The target is the aliphatic sulfonates import ATP-binding protein SsuB from Alphaproteobacteria, possibly a single domain of it.

Target sequence: MRMERSLPTRDLTARIDRKEHIGADGDRLVVLDGLELRLAPGTFTCLIGPSGCGKTTTLRILMGLDDEFDGELDPALREARIATVFQEPRLLPWRTVAQNVLLALPRPDLPRVEAALASVGLEGMADRYPAQLSLGQARRVALARAFATEPEVLFLDEPFVSLDEASAGRLRDLLIALWQRRPMKVLMVTHNLREAVRLADRIVFLTERPARVAGVAEVELPRDGRDPEAVSRFAAELARRFPGLAVA

Starting minibinder sequence: MTAEELRKFLKEKLPEELKNLLKKYGFDVDKMEFEELSDNEYMLYSDNGKIQVIEYTDEGTYEIVLVVVRGPTRYVEIDEDGNVLEKMIL

Backbone model:
């Protein structure tokens, strides 16, 4: 039996009463106004909303990258082991694939790096550099880097954008397979409703700016029953339930 | 660099943004363990994470990787005077 780090068994909550941006001319613009989120153990949550509504701003606050807001984050969130996957893979181009994964570890652990690369299908590519990778391969390195840390919370910011559909589909399947082995809390920002239906247990819909929660939907499809037609039907139903907030 | 030189470098050359992050995440460079990874790569580490420094003496620049257990990894490149040349959240 393989020993893995245990995962927290309680919800994490975040309440953002108000977040403003200060524009180039000094004007204040309210981005978030009364947003509350709950991340349950073993749950994959997607956050969807109109372009520019504050999805990335919400992630930055939850990641601890932006402390300038009114509200309260669960203290357990500040103590959680967090990993992130951004839209761009953000690999250091002068470092090999293995070195890019190794950098995220608090201590050198080459066996863990090798296992992480194997888990994303990149055995034998440890000595390659990012310029030698396809975009899909680079994103697999970013996933390996994130999962190698064994996070308690995983934040993803539009991780499949700009991939062709076949490559995006394979990366989505990989993400779910990795997550199911150790189901940490996940919050993924996406604009793609079908993607959210394919991946999530729960979808949170945001309003236009200033953003707040417009509604929450549970994805009531078994994970082994999420073929393209089932996903499309469920997404169409959600688009009808939340008109103007997401496009199926 | 020796451990003493690295701790002094971090206290004197870090941009204010990174100094604030060290305080936020509870890093105390004087108490962190030191390891020389190569002739130009050094690390301070603790249970909270690590600070890795790569020195490029020919260019007069330094790369700093801050790994925090409780937040995203940060990458910063600085010059000899502590000016930020590049930064990235990994």
């Amino acid at each position: 039996m393989r020993m893995e780090r245990s995962l927290p068994t309680r919800d994490l909550t975040a309440r953002i009463d108000r977040k403003e941006h200060i524009g180039a001319d000094g004007d204040r613009l309210v981005v978030l106004d009364g947003l509350e989120l709950r991340l349950a153990p073993g749950t994959f949550t997607c956050l969807i909303g109109p372009s520019g509504c504050g999805k990335t701003t919400t992630l930055r606050i939850l990641m601890g990258l932006d402390d300038e807001f009114d509200g309260e984050l669960d203290p357990a969130l500040r103590e959680a082991r967090i990993a992130t996957v951004f839209q761009e893979p953000r690999l250091l181009p002068w470092r090999t694939v293995a070195q890019n994964v190794l950098l995220a570890l608090p201590r050198p652990d080459l066996p863990r790096v090798e296992a992480a690369l194997a888990s994303v299908g990149l055995e034998g590519m440890a000595d390659r550099y990012p310029a030698q990778l396809s975009l899909g391969q680079a994103r697999r390195v970013a996933l390996a880097r994130a999962f190698a840390t064994e996070p308690e919370v995983l934040f993803l910011d539009e991780p499949f954008v700009s991939l062709d559909e076949a490559s995006a589909g394979r990366l989505r399947d990989l993400l779910i397979a990795l997550w199911q082995r150790r189901p940490m809390k996940v919050l993924m920002v996406t604009h793609n409703l079908r993607e959210a239906v394919r991946l999530a247990d729960r979808i949170v819909f945001l309003t236009e700016r200033p953003a707040r929660v417009a509604g929450v939907a549970e994805v009531e499809l078994p994970r082994d029953g999420r073929d393209p037609e089932a996903v499309s039907r469920f997404a169409a139903e959600l688009a009808r339930r939340f008109p103007g907030l997401a496009v199926a | 660099m020796t451990a003493e030189e690295l701790r002094k470098f971090l206290k004197e050359k870090l941009p204010e943004e990174l100094k604030n992050l060290l305080k936020k995440y509870g890093f105390d460079v004087d108490k962190m363990e030191f390891e020389e990874l190569s002739d130009n790569e050094y690390m301070l580490y603790s249970d909270n994470g690590k600070i890795q420094v790569i020195e490029y003496t020919d260019e007069g620049t330094y790369e700093i990787v801050l790994v925090v257990v409780r937040g995203p990894t940060r990458y910063v490149e600085i010059d000899e005077d502590g000016n930020v040349l590049e930064k990235m959240i990994l």

All structures here are computed, and each verdict on whether a replacement strengthens, weakens or maintains binding is a prediction, not a measurement.

## Step 1: position 25

Once alanine is introduced in place of Tyr25, in its second helix, the binder is predicted to bind neither more tightly nor more weakly. Tyr25 only grazes the target's Gly64, and alanine makes no lasting contact. The neighboring binder residue Lys24 loses its bonds to the target's Gly64 and Asp67, while binder Gly71 gains a backbone hydrogen bond to target Ala80, which may compensate. The starting design remains the incumbent, the best design so far, on which each step builds.

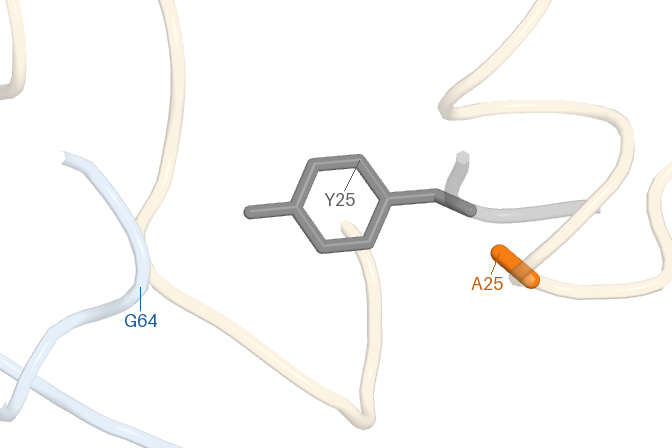
Alanine (orange) in place of Tyr25 (gray), with the target's Gly64 (blue). Each close-up shows one of several predicted models, with close polar atoms joined by dashes; the text goes by what most predictions agree on, which may be fewer bonds.

## Step 2: positions 50, 72 and 75

Against the target, the variant with arginine in place of Lys50, lysine in place of Pro72 and arginine in place of Tyr75 is predicted to perform far worse than the incumbent. Arg50 keeps lysine's hydrogen bonds to the target backbone at Leu103 and Leu105 and extends them to Leu102. Lys72 trades proline's contact with target Leu65 for Met63, and Arg75 still lies against target Leu92 and Trp94. Extra positive charge may suit this arginine-rich surface poorly, but no replacement can be singled out. All three are discarded.

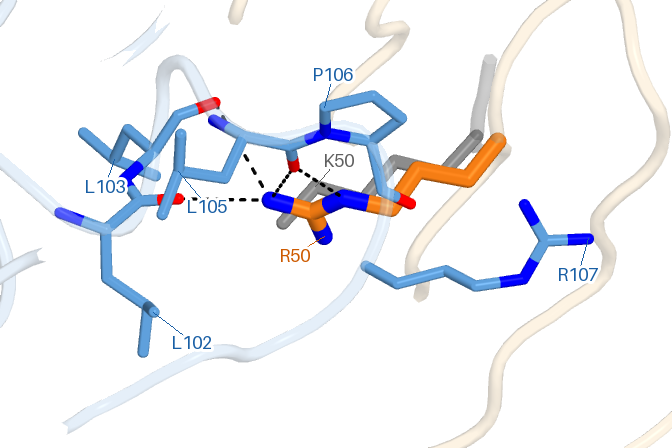
Arginine in place of Lys50, with target residues Leu102, Leu103, Leu105, Pro106 and Arg107.

## Step 3: position 50

The variant with leucine in place of Lys50, on the binder's third strand, is predicted to show far weaker binding than the incumbent. Leucine still touches the target's Pro106 but cannot donate hydrogen bonds to the backbone carbonyls of Leu103 and Leu105. Binder Glu41 also loses its salt bridge to target Arg95. Lysine, which is retained, probably anchors the interface by capping these carbonyls at the end of a target helix.

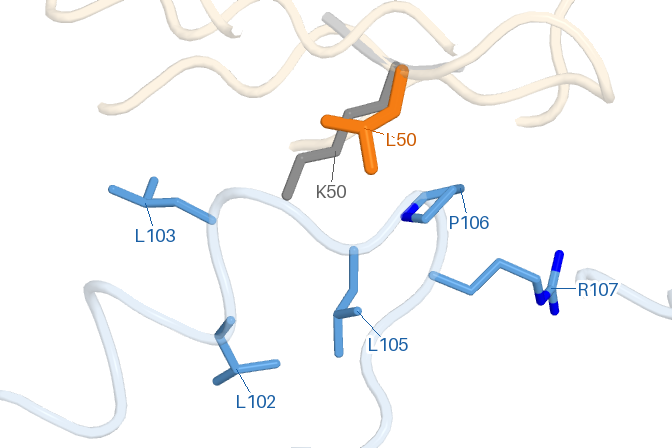
Leucine in place of Lys50, with target residues Leu102, Leu103 and Leu105 to Arg107.

## Step 4: position 52

Tyrosine in place of Gln52, on the same binder strand, is likely a setback for predicted binding. Glutamine only brushes the target's Leu103, whereas tyrosine rests on it and hydrogen-bonds to target Arg95. Elsewhere, binder Asp47 gains a salt bridge to target Arg107, while binder Lys24 loses its bonds. The larger ring may shift how the binder sits, although the contacts give no clear cause. Gln52 stays.

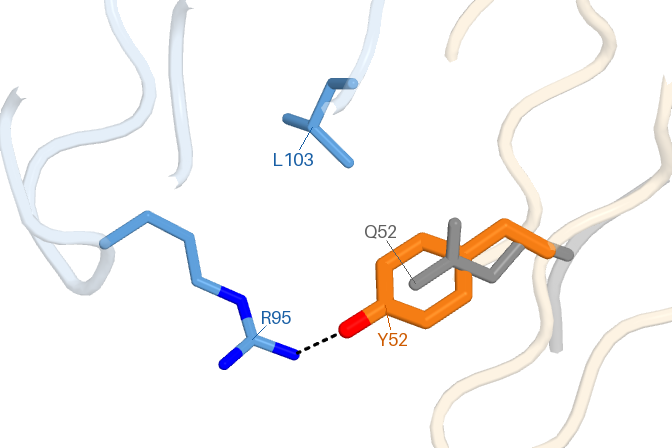
Tyrosine in place of Gln52, with the target's Arg95 and Leu103.

## Step 5: position 70

Histidine in place of Arg70, in the loop after the binder's fourth strand, seems to enhance predicted affinity. Both residues lie against the target's Arg78 and Glu79, but histidine adds hydrogen bonds to the backbone of Glu79 and Ala80. These bonds, and the removal of a positive charge beside Arg78, plausibly explain the gain. The salt bridge to target Arg95 also passes from binder Glu41 to Glu63. This variant becomes the incumbent.

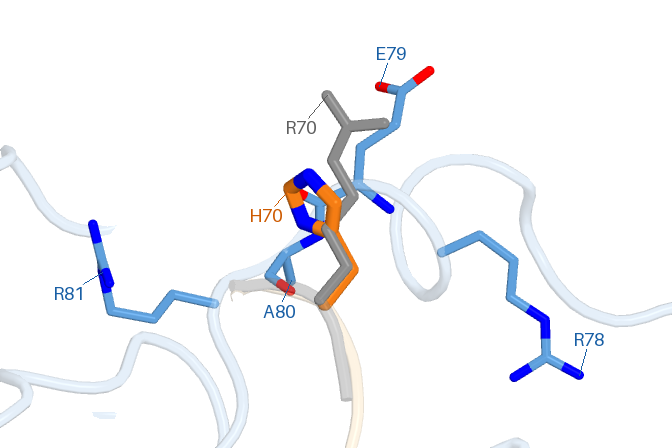
Histidine in place of Arg70, with target residues Arg78 to Arg81.

## Step 6: positions 46 and 54

Once asparagine in place of Ser46 and serine in place of Ile54 are introduced, the binder is predicted to bind more tightly. Asn46, on the second strand, only skims the target's Arg107. On the third strand, Ser54 hydrogen-bonds to target Arg95, which isoleucine hardly reached, and binder Glu41 recovers its salt bridge to that arginine. A small hydroxyl side chain plausibly suits this charged site, though neither replacement is tested alone. Both are carried forward.

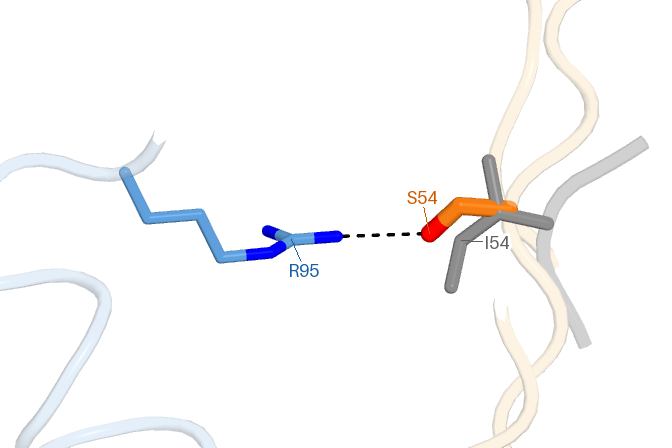
Serine in place of Ile54, with the target's Arg95.

## Step 7: position 43

Against the target, the variant with tyrosine in place of Met43 is expected to perform worse than the incumbent. Both side chains reach from the binder's second strand to the target's Pro108, so the contacts do not explain the loss. Flexible methionine may simply fit better than a rigid ring, and it is kept.

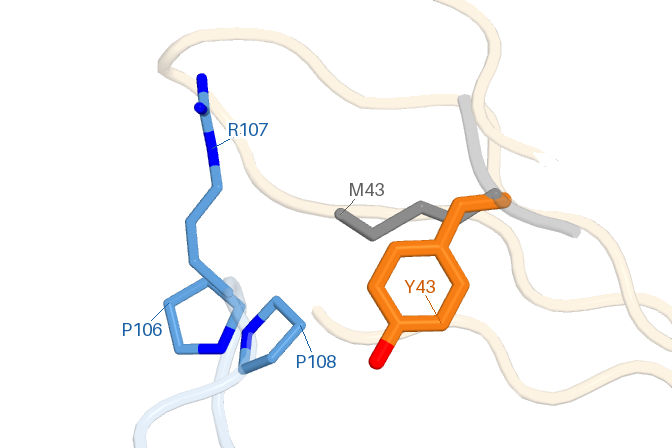
Tyrosine in place of Met43, with the target's Pro106, Arg107 and Pro108.

## Step 8: positions 47 and 90

The variant with histidine in place of Asp47 and methionine in place of Leu90 is expected to show binding on par with the incumbent. His47, in a binder loop, gives up aspartate's marginal contact with the target's Arg107. Met90, the binder's last residue, preserves a backbone hydrogen bond to target Thr84 and adds nonpolar contact with Leu92. These modest changes bring no clear net benefit, and neither is adopted.

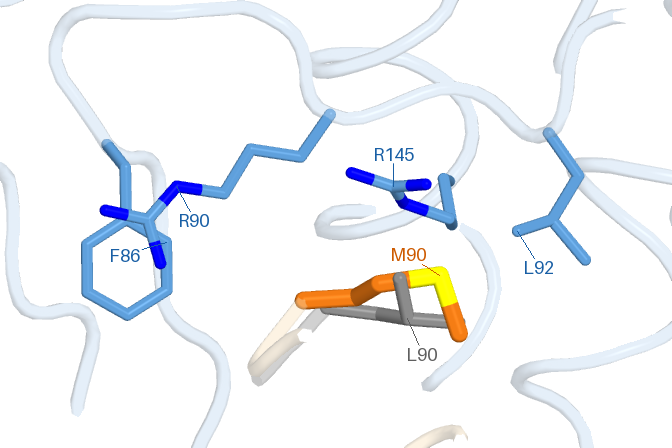
Methionine in place of Leu90, with the target's Phe86, Arg90, Leu92 and Arg145.

## Step 9: positions 67 and 74

Methionine in place of Val67, together with valine in place of Arg74, is likely a wash for predicted binding. On the binder's fourth strand, Met67 reaches beyond the target's Ala104 to Leu105 and Pro106. Position 74 stays at the fringe, near target Leu65. Binder Met43 loses contact with target Pro108, among other shifts, so gains and losses may cancel. The incumbent is unchanged.

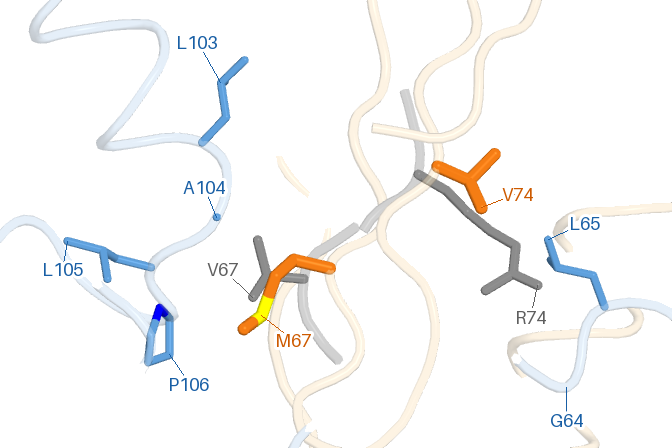
Methionine in place of Val67 and valine in place of Arg74, with target residues Gly64, Leu65 and Leu103 to Pro106.

## Step 10: positions 46, 75 and 90

The combination of glutamine in place of Asn46, tryptophan in place of Tyr75 and phenylalanine in place of Leu90 seems to enhance predicted affinity. Gln46 has no persistent target contact. Trp75, on the binder's fifth strand, offers a larger ring to the target's Leu92 and Trp94, the same residues tyrosine touched. Phe90 gives up the backbone hydrogen bond to target Thr84 and settles against Arg145, where a cation–π interaction is conceivable. The credit cannot be divided, and all three replacements enter the incumbent.

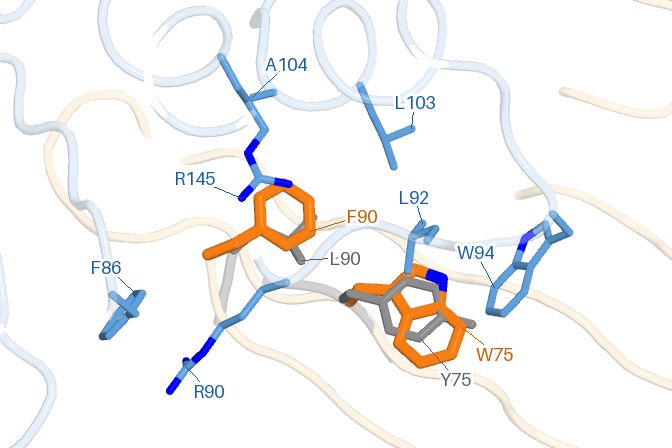
Phenylalanine in place of Leu90 and tryptophan in place of Tyr75, with target residues including Phe86, Leu92, Trp94 and Arg145.

## Step 11: positions 24 and 72

Once glutamate in place of Lys24 and arginine in place of Pro72 are introduced, the binder is predicted to bind more weakly. Glu24 escapes lysine's like-charge pairing with the target's Arg78 but forfeits the hydrogen bond to Gly64 and the salt bridge to Asp67. Arg72 hydrogen-bonds to the target backbone at Met63 and touches Ile82, but loses proline's snug fit against Met63, Leu65 and Thr84. Binder Val69 and His70 also lose hydrogen bonds to the target backbone, suggesting that proline helps shape their loop. Either replacement could be responsible, and both are dropped.

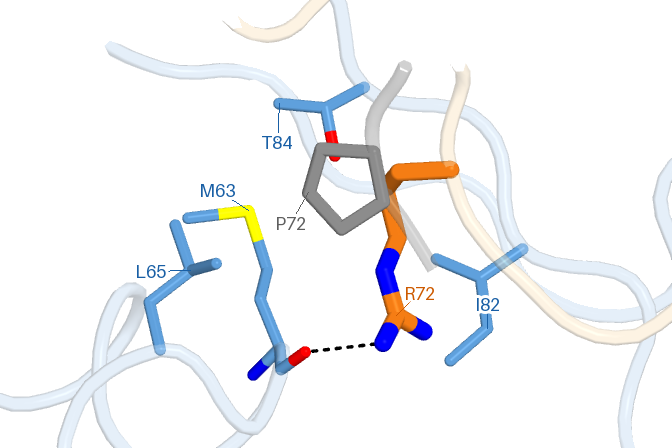
Arginine in place of Pro72, with the target's Met63, Leu65, Ile82 and Thr84.

## Step 12: position 56

Against the target, the variant with aspartate in place of Tyr56 is predicted to perform on par with the incumbent. Tyr56, on the binder's third strand, makes only glancing contact with the target's Trp94 and Arg95, and aspartate engages neither. The position appears peripheral, and the replacement is not taken up.

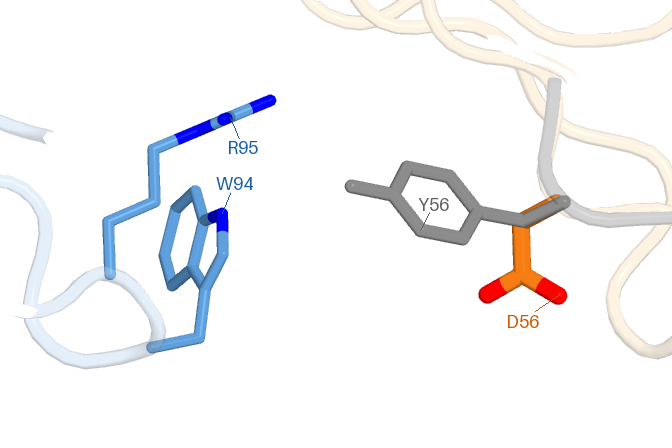
Aspartate in place of Tyr56, with the target's Trp94 and Arg95.

## Step 13: position 69

The variant with isoleucine in place of Val69 is expected to bind about as well as the incumbent. Either residue in this binder loop lies against the target's Arg81 and Pro106 and forms a backbone hydrogen bond with Ile82. The extra carbon finds no new partner, and valine stays.

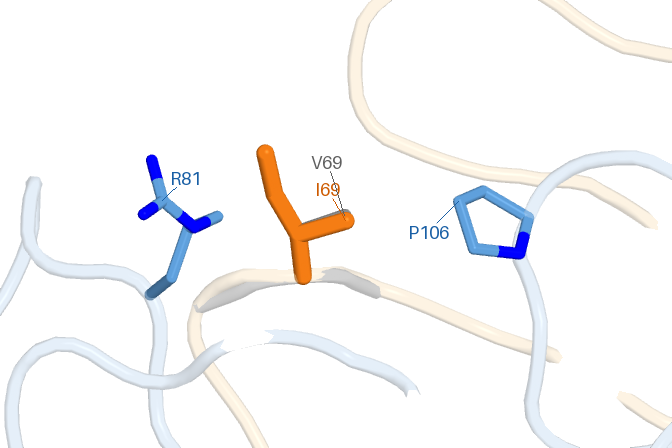
Isoleucine in place of Val69, with the target's Arg81 and Pro106.

## Step 14: positions 56 and 75

Lysine in place of Tyr56, combined with aspartate in place of Trp75, is likely a wash for predicted binding. Lys56 remains on the margin of the target's Trp94. Asp75 keeps contact with target Leu92 but loses Trp94, and binder Ile89 parts from target Phe86. The contacts do not explain this tolerance, which suggests that a ring at position 75 is not essential. The incumbent stands.

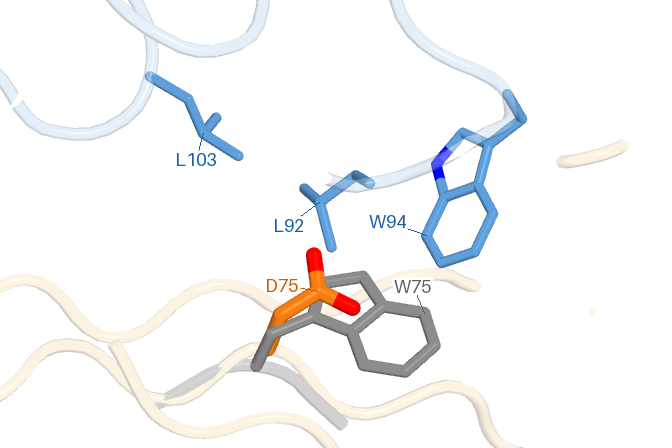
Aspartate in place of Trp75, with the target's Leu92, Trp94 and Leu103.

## Step 15: position 73

Isoleucine in place of Thr73, on the binder's fifth strand, seems to diminish predicted affinity. Isoleucine presses against the target's Ala104, which threonine scarcely reaches. However, binder Val67 loses contact with Ala104, and both it and Val69 separate from target Pro106. The larger side chain probably crowds out existing nonpolar contacts, and threonine is retained.

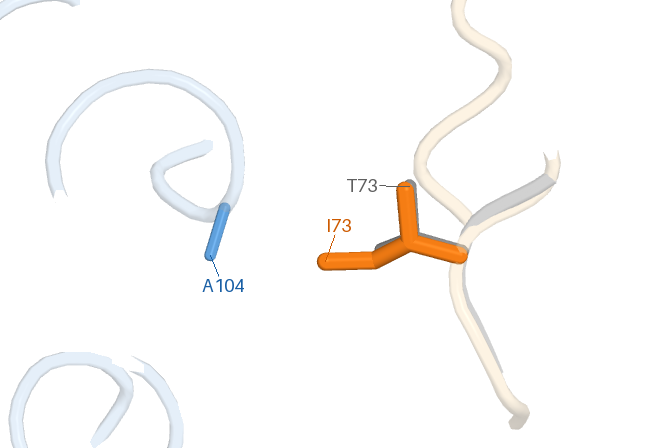
Isoleucine in place of Thr73, with the target's Ala104.

## Step 16: positions 24 and 70

Once leucine in place of Lys24 and aspartate in place of His70 are introduced, the binder is expected to bind more weakly. Leu24 makes none of lysine's contacts with the target's Gly64 and Asp67. Asp70 gains a salt bridge and a backbone hydrogen bond with target Arg78 but loses histidine's bonds to Glu79 and Ala80. The new charge pair apparently does not offset the combined losses, and neither replacement is kept.

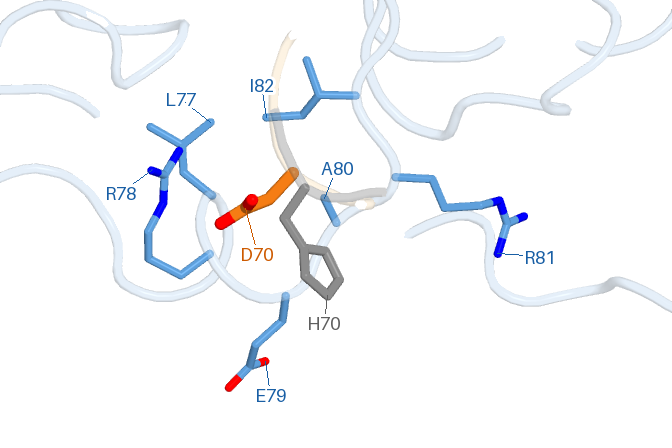
Aspartate in place of His70, with target residues Leu77 to Ile82.

## Step 17: position 45

Against the target, the variant with phenylalanine in place of Tyr45 is predicted to perform on par with the incumbent. Both rings, on the binder's second strand, rest against the target's Arg107, so the hydroxyl appears dispensable. Tyr45 remains.

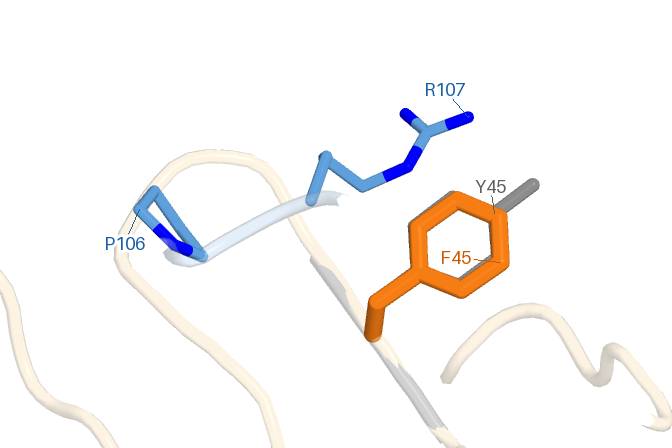
Phenylalanine in place of Tyr45, with the target's Pro106 and Arg107.

## Final design and target preferences

The best design overall comes from step 10 and differs from the start by Gln46, Ser54, His70, Trp75 and Phe90. It is predicted to bind far better than the starting design, and its interface is modelled with confidence.

Final sequence: MTAEELRKFLKEKLPEELKNLLKKYGFDVDKMEFEELSDNEYMLYQDNGKIQVSEYTDEGTYEIVLVVVHGPTRWVEIDEDGNVLEKMIF

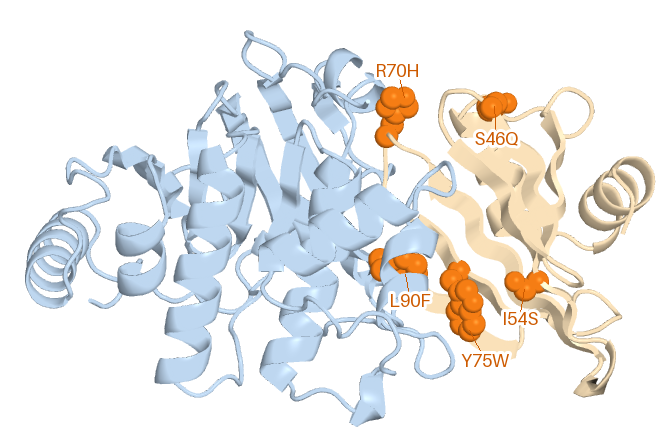
The final complex, with the target in pale blue, the binder in pale orange and the side chains that differ from the start as orange spheres.

The predictions favor a binder that hydrogen-bonds to the target's exposed backbone. The clearest cases are binder Lys50, facing Leu103 and Leu105, and binder His70, facing Glu79 and Ala80. Binder Lys24 similarly engages Gly64 and pairs with Asp67, though it is never replaced alone and step 1 loses these bonds without a predicted cost. Around the target's Arg95, the favored design places acidic and small polar side chains: Glu41, Glu63 and Ser54.

Among the binder's nonpolar contacts, the predictions favor methionine at 43 against the target's Pro108, a ring at 45 against Arg107, and aliphatic residues at 67 and 69 along Ala104 and Pro106. Binder Pro72 and Ile89 cover the region around target Leu65. Aromatic residues at binder positions 75 and 90, facing Trp94 and Arg145 respectively, belong to a favored combination, but neither is shown to be required. Positions 25 and 56 appear tolerant.

The predictions disfavor a purely nonpolar side chain at 50 and added bulk at 43, 52 or 73, even where it creates new contacts. Long basic residues at 72 and removal of Lys24 are also suspect, since each appears only in combinations predicted to bind more weakly.